User: The target is the UPF0231 protein in the hemN 3' region of Mannheimia haemolytica.

Target sequence: MEYQFTHSIHGVVAKCSMDHEAFARWLNAEITENPSQLAPIFAEIEKCRAAFPNHYECVFEGREYSLYFDYDEVMAKANNLDAAFDDEEMEEGFQFYNEESIAFCGLDDFEKFLKAYQHFVQTYH

Starting antibody Fv, with VH and VL each numbered sequentially: VH: EVQLVQSGAEVKKPGSSVKVSCKASGGTSSLGDISWVRQAPGQGLEWMGGIFSTLGIQNYAQKFQGRVTITADESTSTAYMELSSLRSEDTAVYYCARAPTHSPLDIGAIGSWGQGTLVTVSS VL: NFMLTQPHSVSESPGKTVTISCTRSSGSIDYPHVYWYQQRPGSAPTTVIYQGSVRPSGVPDRFSGSIDSSSNSASLTISGLKTEDEADYYCQSLDASLFIVVFGGGTKLTVL

Predicted structure:
């Protein structure tokens, strides 16, 4: 997963590489206005690692995007997936989802992404 | 623990359609995420399509596009798979399969399997 | 999309250990998670490994799953083999780009 942070008039904007765009959208929608939400996320990451090999899973429900993770895997998902149509025939077998709506990555890569965001914000405050 | 009970075996002629039902019982009795998987005699498992209720989407394998329809009735906790324009190579055991009930991360995973429905297509 | 490649068959003696591999052709084996299913002759499959390495309740602890990122593969290991372990074994993962379920070709385990 590759990522980039920039400044805008509304604050920091994240972009992620193809197949990981939902992580950037989650960050932009749920975290940039409320950066204090990162502390409980980091705490739950440590709980997930400490629970292994026992199953432990965390959910952070946002307004637009939700985050799901365990000791090894993270999923970011839009709460309301974009629909291409409601009553039309299905042609390619993925008409109901969008690459920017869902993404998966490893927990270590996700933590690196969040730490990179914190570093960027601290550097350019 | 959710159990899945499928409709009985069927014998069909080429060119006809079959509709297999799958009723969930036990646990919360919610269908959750449902997949349909078939297995031809002596062959491996083949995913046909599914409803990913946790994501609000459904999808079909390209091979079955235009021939398969998967539906669900939450009021009866019953899923259906209809396969049209049947051919002899559609002879298989058809399984309904339900995701584990405990995690949104289990997308596409299977926790519970129905007993299977043998569909035989012959003249 | 990607393929999951398994050996066609493996065999081993009772009491020994066997490992069944599952290699992903493109993308990472690490995510989405890999699942393993056992199918005895004439029966529906049952799930023996969730989420790469987690055993469901009721699955013997001699079944274990692991991931090897360097070879882009998952493995199912069965120690202390019993004759009842003779079955077909399938690995499975999701193609997250297409939202299709991908099964491996299956491995027939024979216990001699």
């Amino acid at each position: 997963m590759e990522y980039q942070f920039t400044h805008s008039i509304h604050g920091v904007v994240a972009k992620c590489s193809m197949d990981h765009e939902a992580f950037a959208r989650w960050l932009n929608a749920e975290i940039t206005e409320n950066p204090s939400q990162l502390a409980p996320i980091f705490a739950e990451i440590e709980k997930c690692r400490a629970a292994f090999p026992n199953h432990y899973e965390c959910v952070f429900e946002g307004r637009e995007y939700s985050l799901y993770f365990d000791y090894d895997e993270v999923m970011a998902k839009a709460n309301n997936l974009d629909a291409a149509f409601d009553d039309e025939e299905m042609e390619e077998g993925f008409q109901f989802y969008n690459e920017e709506s869902i993404a998966f990555c490893g927990l270590d890569d996700f933590e690196k992404f969040l730490k990179a965001y914190q570093h960027f914000v601290q550097t350019y405050h | 623990e959710v159990q899945l009970v499928q409709s009985g075996a069927e014998v069909k002629k080429p060119g006809s359609s079959v509709k297999v039902s799958c009723k969930a019982s036990g646990g919360t009795s919610s269908l959750g995420d449902i997949s349909w998987v078939r297995q031809a005699p002596g062959q491996g498992l083949e995913w046909m399509g599914g409803i990913f209720s946790t994501l609000g989407i459904q999808n079909y394998a390209q091979k079955f596009q235009g021939r398969v329809t998967i539906t669900a009735d939450e009021s009866t906790s019953t899923a259906y798979m209809e396969l049209s324009s049947l051919r002899s190579e559609d002879t298989a055991v058809y399984y309904c399969a339900r995701a584990p009930t405990h995690s949104p991360l289990d997308i596409g995973a299977i926790g519970s399997w129905g007993q299977g429905t043998l569909v035989t297509v012959s003249s | 999309n990607f393929m999951l490649t398994q050996p066609h068959s493996v065999s081993e003696s009772p009491g020994k250990t066997v490992t069944i591999s599952c290699t992903r052709s493109s993308g990472s084996i690490d995510y989405p998670h890999v699942y393993w299913y056992q199918q005895r002759p004439g029966s529906a499959p049952t799930t023996v490994i969730y989420q790469g390495s987690v055993r469901p309740s009721g699955v013997p602890d001699r079944f274990s799953g692991s991931i090897d990122s360097s070879s882009n593969s998952a493995s199912l290991t069965i120690s202390g083999l019993k004759t009842e372990d003779e079955a077909d074994y399938y690995c499975q993962s999701l193609d997250a780009s297409l939202f299709i379920v991908v099964f491996g070709g299956g491995t027939k385990l024979t216990v001699l």

Advisor: All structures and outcomes here are computed predictions, with no experimental check behind them.

User: The first step is VL F99->E, in CDR-L3, where the phenylalanine rests against target Y97 and I102. Do the predictions make this variant worth pursuing for binding?

Advisor: No, it is predicted to bind worse, so the starting design stays. No reliable bound arrangement emerges, probably because a charged carboxylate is a poor partner for those two largely nonpolar side chains.

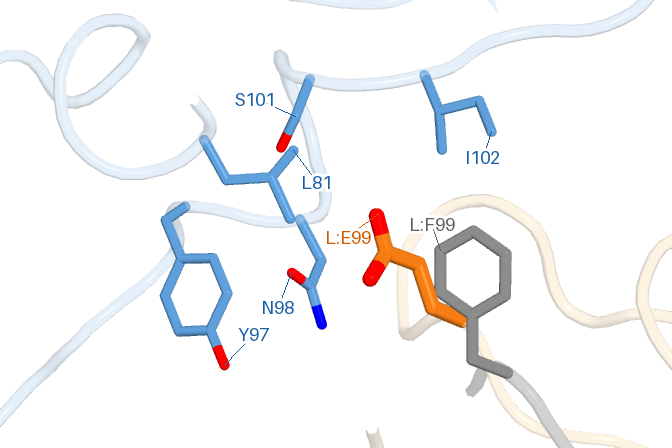
VL F99->E near target Y97 and I102, with the old side chain gray, the new one orange and target residues blue. Each close-up shows one of several predicted models, with close polar atoms joined by dashes; a bond that most other predictions lack is treated as absent in the text.

User: VL Y31, in CDR-L1, lies against target E73, F104, C105 and G106. After Y31->S, does predicted binding go down?

Advisor: No, predicted binding goes up instead, making this the best design so far. Serine hydrogen-bonds to target E73 and still touches C105. VH I107 and VL L94 now reach target F104, and VL Q51 gains a backbone hydrogen bond with target Y71. In this setting, the smaller residue may let neighboring loops settle closer.

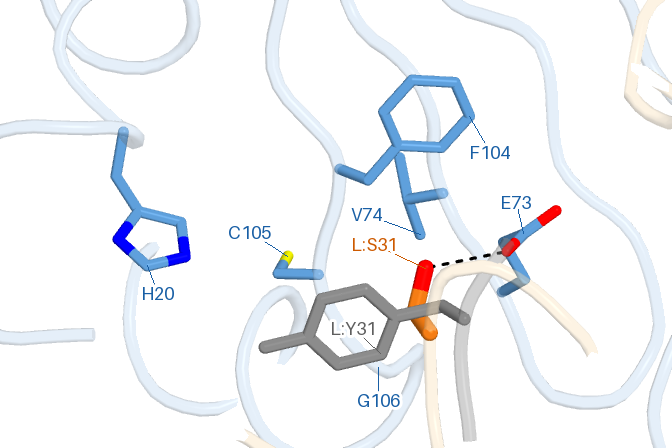
VL Y31->S beside target E73, F104, C105 and G106.

User: VH F52, in CDR-H2, has no consistent contact with the target. How does F52->M affect recognition?

Advisor: Predicted recognition suffers badly, and F52 is kept. The variant has no dependable pose, and contacts don't explain the loss. The ring may support the shape of its own loop.

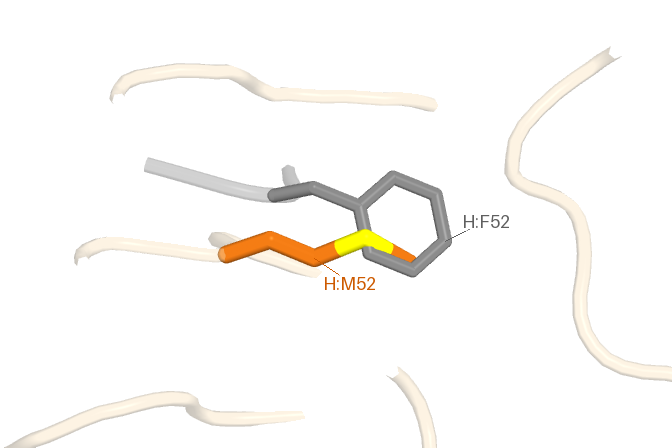
VH F52->M, with no target residue near enough to be drawn.

User: VH L105, in CDR-H3, nestles against target Y68, F69, D70 and E73. Does L105->Y confer improved recognition?

Advisor: No, modelled recognition worsens sharply, so leucine stays. The antibody can no longer be placed with confidence, which suggests this spot has no room for a long, rigid phenol.

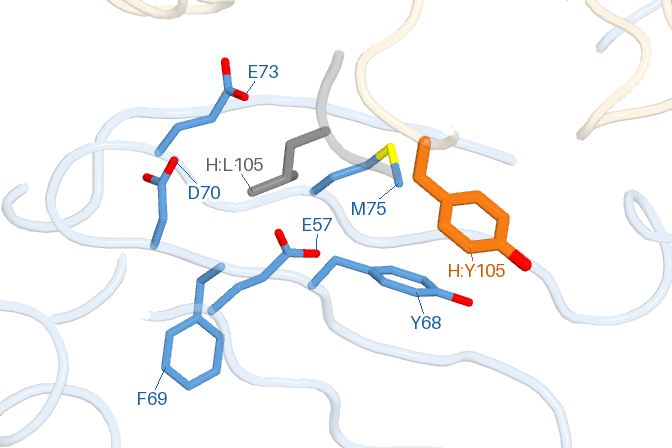
VH L105->Y laid onto the earlier design's pose, among target Y68, F69, D70 and E73.

User: Would VL F99->Y, at the residue touching target Y97 and I102, count as an affinity-maturing mutation?

Advisor: No, it erodes predicted affinity and is dropped. Tyrosine keeps both contacts, but hydrogen bonds vanish elsewhere, from VL Q51 to target H55 and from VL S53 to target Y71. Accommodating the added hydroxyl may disturb how VL sits.

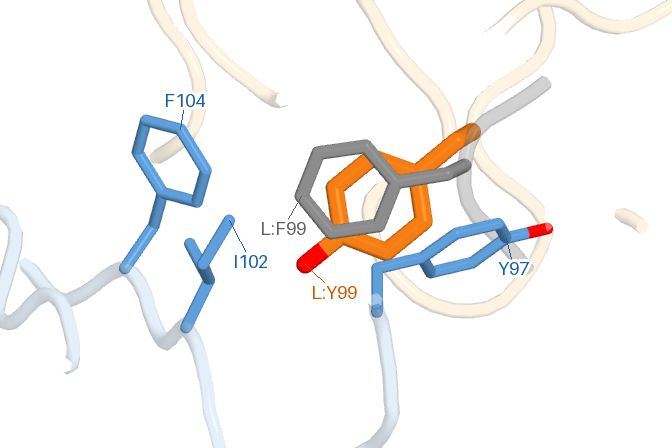
VL F99->Y with target Y97, I102 and F104.

User: VL P32, in CDR-L1, leans on target F104. Is the P32->S variant worth pursuing?

Advisor: No, it is expected to bind far worse, and proline remains. No trustworthy pose is found. Serine probably gives up both a nonpolar surface for target F104 and the backbone restraint that proline provides.

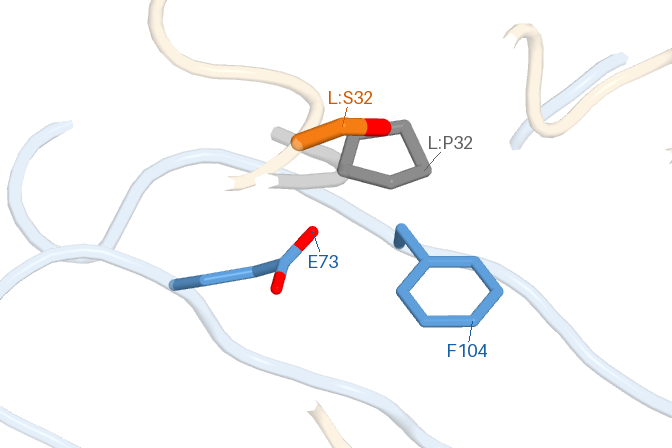
VL P32->S near target E73 and F104.

User: VL H33, also in CDR-L1, hydrogen-bonds to target D70 and touches E73, with which it shares a backbone hydrogen bond. Does computed binding fall after H33->R?

Advisor: No, computed binding rises, and R33 joins the best design so far. Arginine keeps the backbone bond and forms salt bridges with target D70, D72 and E73. The pose shifts, bringing VH L105 against target V74, while VL S31 loses its packing against target E73. A long, positive side chain likely suits this cluster of acids better than a mostly neutral histidine.

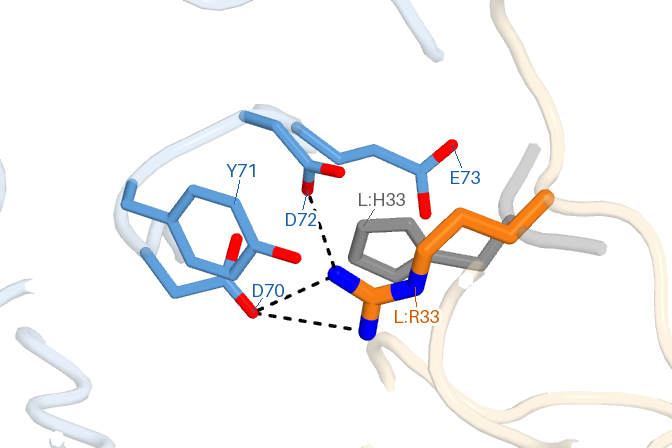
VL H33->R beside target D70, Y71, D72 and E73.

User: With VL R33 bridging those three target acids, what does R33->E do to recognition?

Advisor: Recognition suffers in the prediction, so arginine is retained. The backbone bond survives, but glutamate puts negative charge next to target D72 and E73, and repulsion likely replaces attraction. The antibody shifts: VH S103 trades its hydrogen bond with target E57 for one with D70, and VH L105 leaves target F69.

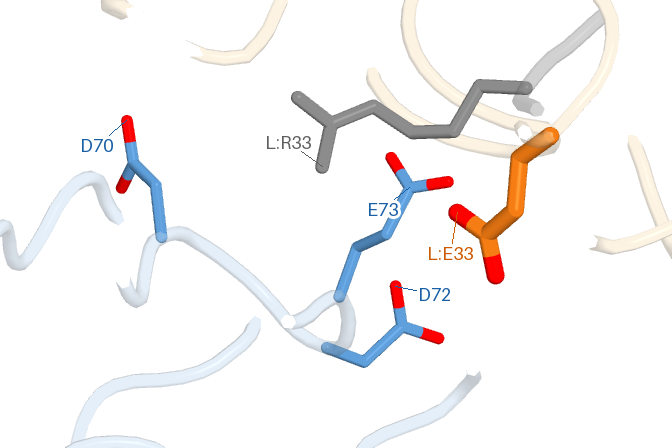
VL R33->E with target D70, D72 and E73.

User: VL S31 hydrogen-bonds to target E73 and touches C105. Does S31->L improve recognition?

Advisor: No, predicted recognition worsens, and the mutation is set aside. Leucine touches both target residues, but its side chain cannot hydrogen-bond, which may be the cost. VH L105 also loses contact with target V74.

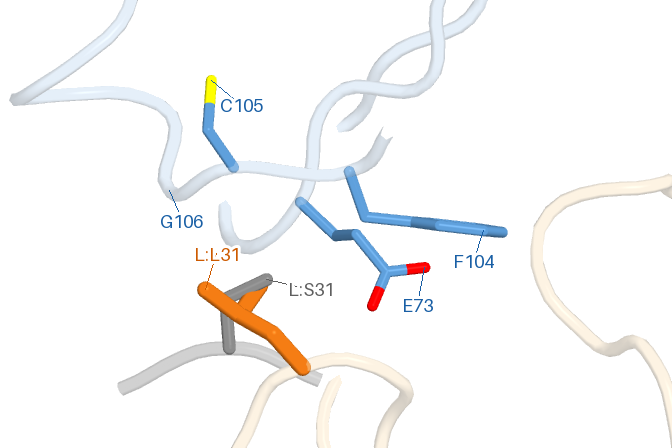
VL S31->L near target E73, F104, C105 and G106.

User: Would VL P32->F, replacing the proline that meets target F104, be expected to mature affinity?

Advisor: No, predicted affinity stays about flat, so the best design so far keeps proline. Phenylalanine also meets target F104. VL V54 gains contact with target Y71 and VL F99 with target F104, but VL S31 and R33 lose hydrogen bonds to target E73. The gains and losses seem to cancel.

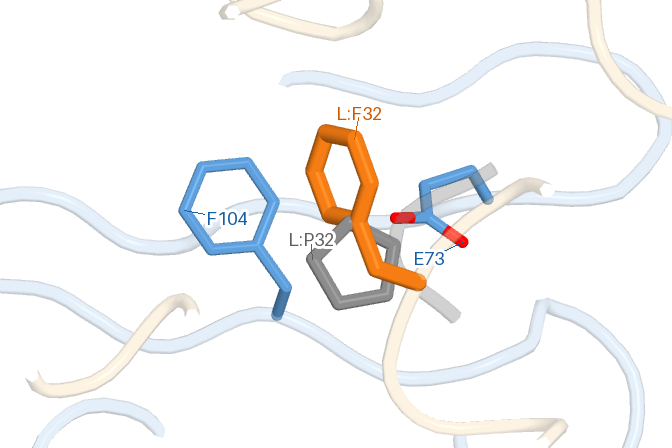
VL P32->F beside target E73 and F104.

User: VH S103, in CDR-H3, hydrogen-bonds to target E57. Does modelled binding drop with S103->I?

Advisor: Yes, modelled binding drops, and serine stays. Isoleucine touches target E57 but has no hydroxyl to offer it. As the pose moves, VH L55 reaches target L81, and VL R33 loses its salt bridge to target E73. The lost polar contacts probably outweigh the added packing.

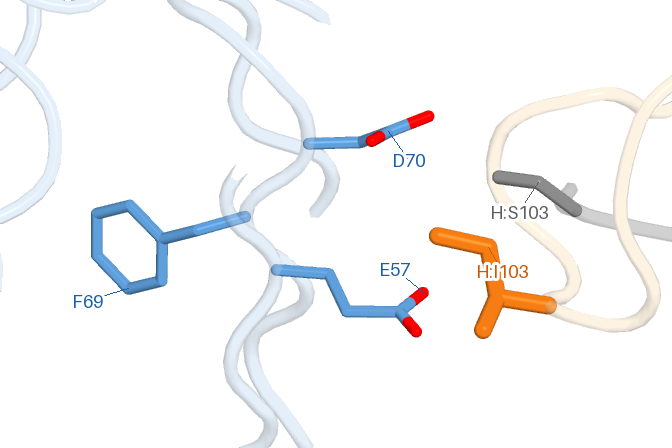
VH S103->I with target E57, F69 and D70.

User: How is recognition affected by VL S31->D, at the serine contacting target E73 and C105?

Advisor: It is predicted to suffer, so aspartate is not carried forward. It hydrogen-bonds to target H20 and touches F104 instead, while the salt bridge from VL R33 to target E73 breaks. Another negative charge is probably unwelcome so near the acidic cluster.

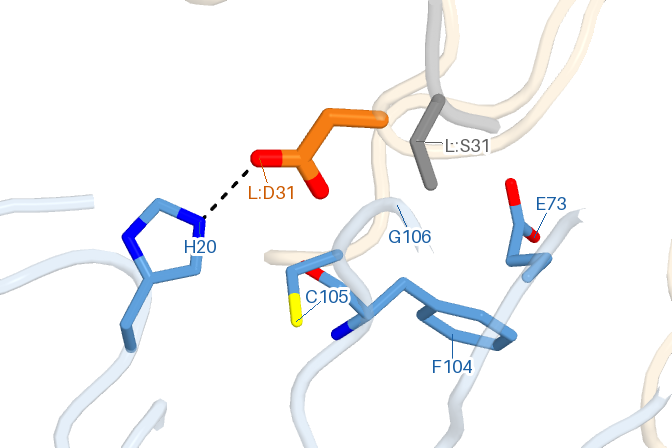
VL S31->D among target H20, E73, F104 and C105.

User: VL F99 sits against target Y97 and I102. Does F99->L give better recognition?

Advisor: Yes, predicted recognition improves, and this becomes the best design so far. Leucine touches only target I102, so added contacts don't explain the gain. Given the glutamate and tyrosine results, a compact, nonpolar side chain may simply fit best.

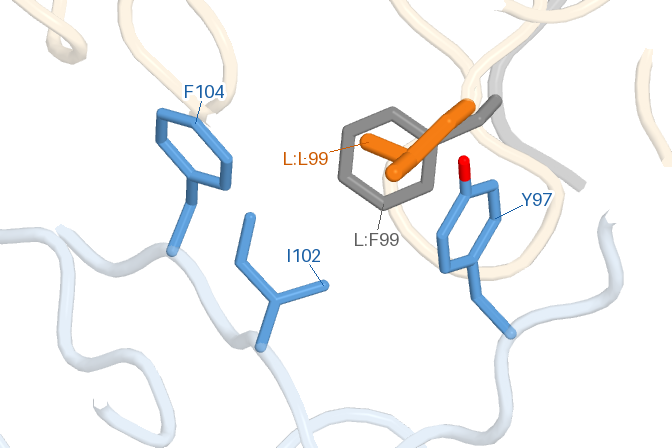
VL F99->L near target Y97, I102 and F104.

User: VL S31 now hydrogen-bonds to target E73 and to the backbone of C105, a residue it also rests against. Would S31->Y, restoring the starting residue, be considered affinity-maturing?

Advisor: Yes, it matures predicted affinity, and Y31 returns in the best design so far. The ring again covers target E73, F104, C105 and G106, but now also touches D72 and hydrogen-bonds to its side chain and backbone. VH I57 gains contact with target D82.

This reverses the earlier preference for serine. VL R33 and L99 have both arrived since then, and either or both may position tyrosine to reach target D72.

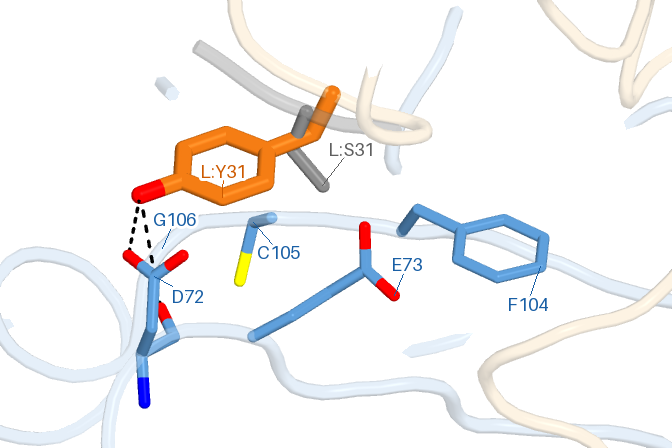
VL S31->Y with target D72, E73, F104, C105 and G106.

User: In this design VL P32 still contacts target F104. Is P32->M worth pursuing?

Advisor: No, it is computed to bind far worse, so proline is kept. Methionine finds no lasting target contact, and the pose changes. VH L55 swaps target L81 for M75, VH I57 leaves target D82, and VH L105 leaves target E73. Taken with serine and phenylalanine, this suggests the position needs a ring to present to target F104.

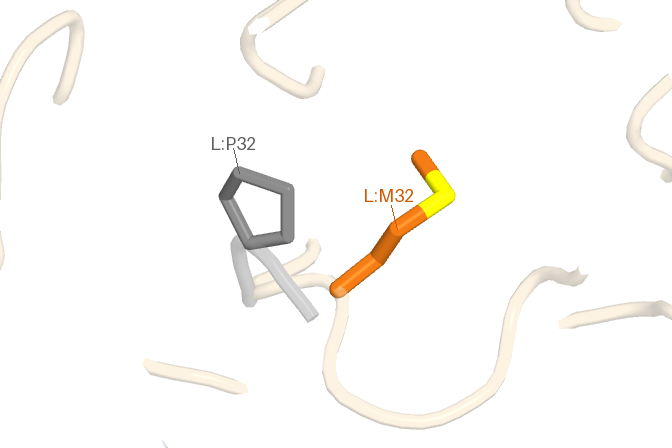
VL P32->M, with the old binder laid onto the new pose and no target residue close enough to be drawn.

User: VL S97, in CDR-L3, only grazes target Y97 and E99. Does predicted binding go down after S97->E?

Advisor: No, predicted binding stays roughly level, and serine remains. Glutamate comes near the like charge of target D19, but at this loosely engaged position, water may soften the repulsion.

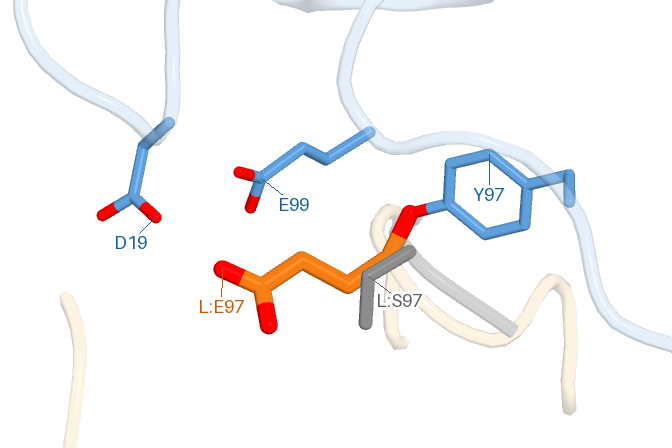
VL S97->E near target D19, Y97 and E99.

User: VL Y31 hydrogen-bonds to target D72 and spans E73, F104, C105 and G106. What is the effect of Y31->V on recognition?

Advisor: Modelled recognition suffers, so tyrosine stays. Valine still touches target E73, F104 and C105 but loses D72 and G106. Its shorter reach and lack of a hydroxyl are the likely reasons.

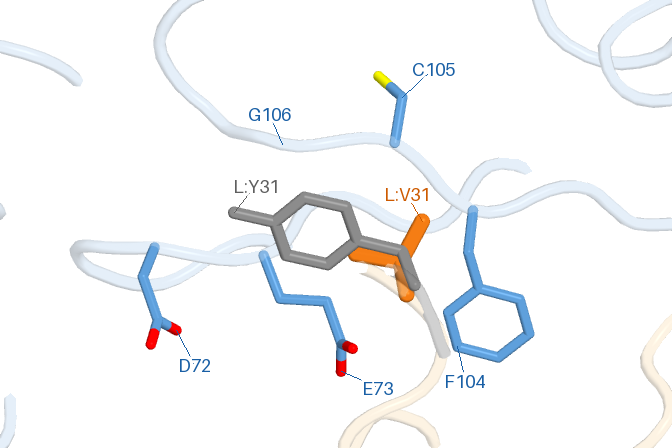
VL Y31->V beside target D72, E73, F104, C105 and G106.

User: Which design ranks best overall, and what does this target want from a binder?

Advisor: The best carries VL H33->R and VL F99->L, with VL Y31 as in the start. It is predicted to bind far better than the starting design, and its interface is modelled with confidence.

Its sequence: VH: EVQLVQSGAEVKKPGSSVKVSCKASGGTSSLGDISWVRQAPGQGLEWMGGIFSTLGIQNYAQKFQGRVTITADESTSTAYMELSSLRSEDTAVYYCARAPTHSPLDIGAIGSWGQGTLVTVSS VL: NFMLTQPHSVSESPGKTVTISCTRSSGSIDYPRVYWYQQRPGSAPTTVIYQGSVRPSGVPDRFSGSIDSSSNSASLTISGLKTEDEADYYCQSLDASLLIVVFGGGTKLTVL

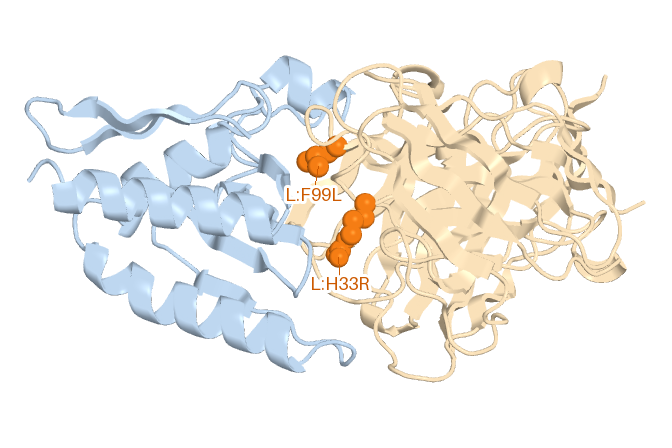
The whole final complex, with the target pale blue, the binder pale orange and the side chains that differ from the start as orange spheres.

The predictions favor a binder that pairs polar contacts to the target's acids with snug packing on its strands. In CDR-L1, that means arginine at VL 33, facing target D70, D72 and E73. VL 31 does best with a hydroxyl-bearing residue, specifically tyrosine once VL R33 and L99 are present. VL 32 favors proline against target F104, with phenylalanine about equal where it is tried. In CDR-L3, leucine at VL 99 suits target I102.

On VH, the predictions favor serine at 103 to hydrogen-bond with target E57, and leucine at 105 to fit among target Y68, F69, V74 and M75. VH F52 is worth keeping despite its lack of steady target contact.

They argue against acids at VL 31, 33 or 99, tyrosine at VL 99, and aliphatic residues in place of the hydrogen-bond donors at VL 31 and VH 103. The largest predicted losses come from tyrosine at VH 105, methionine at VH 52, and serine or methionine at VL 32.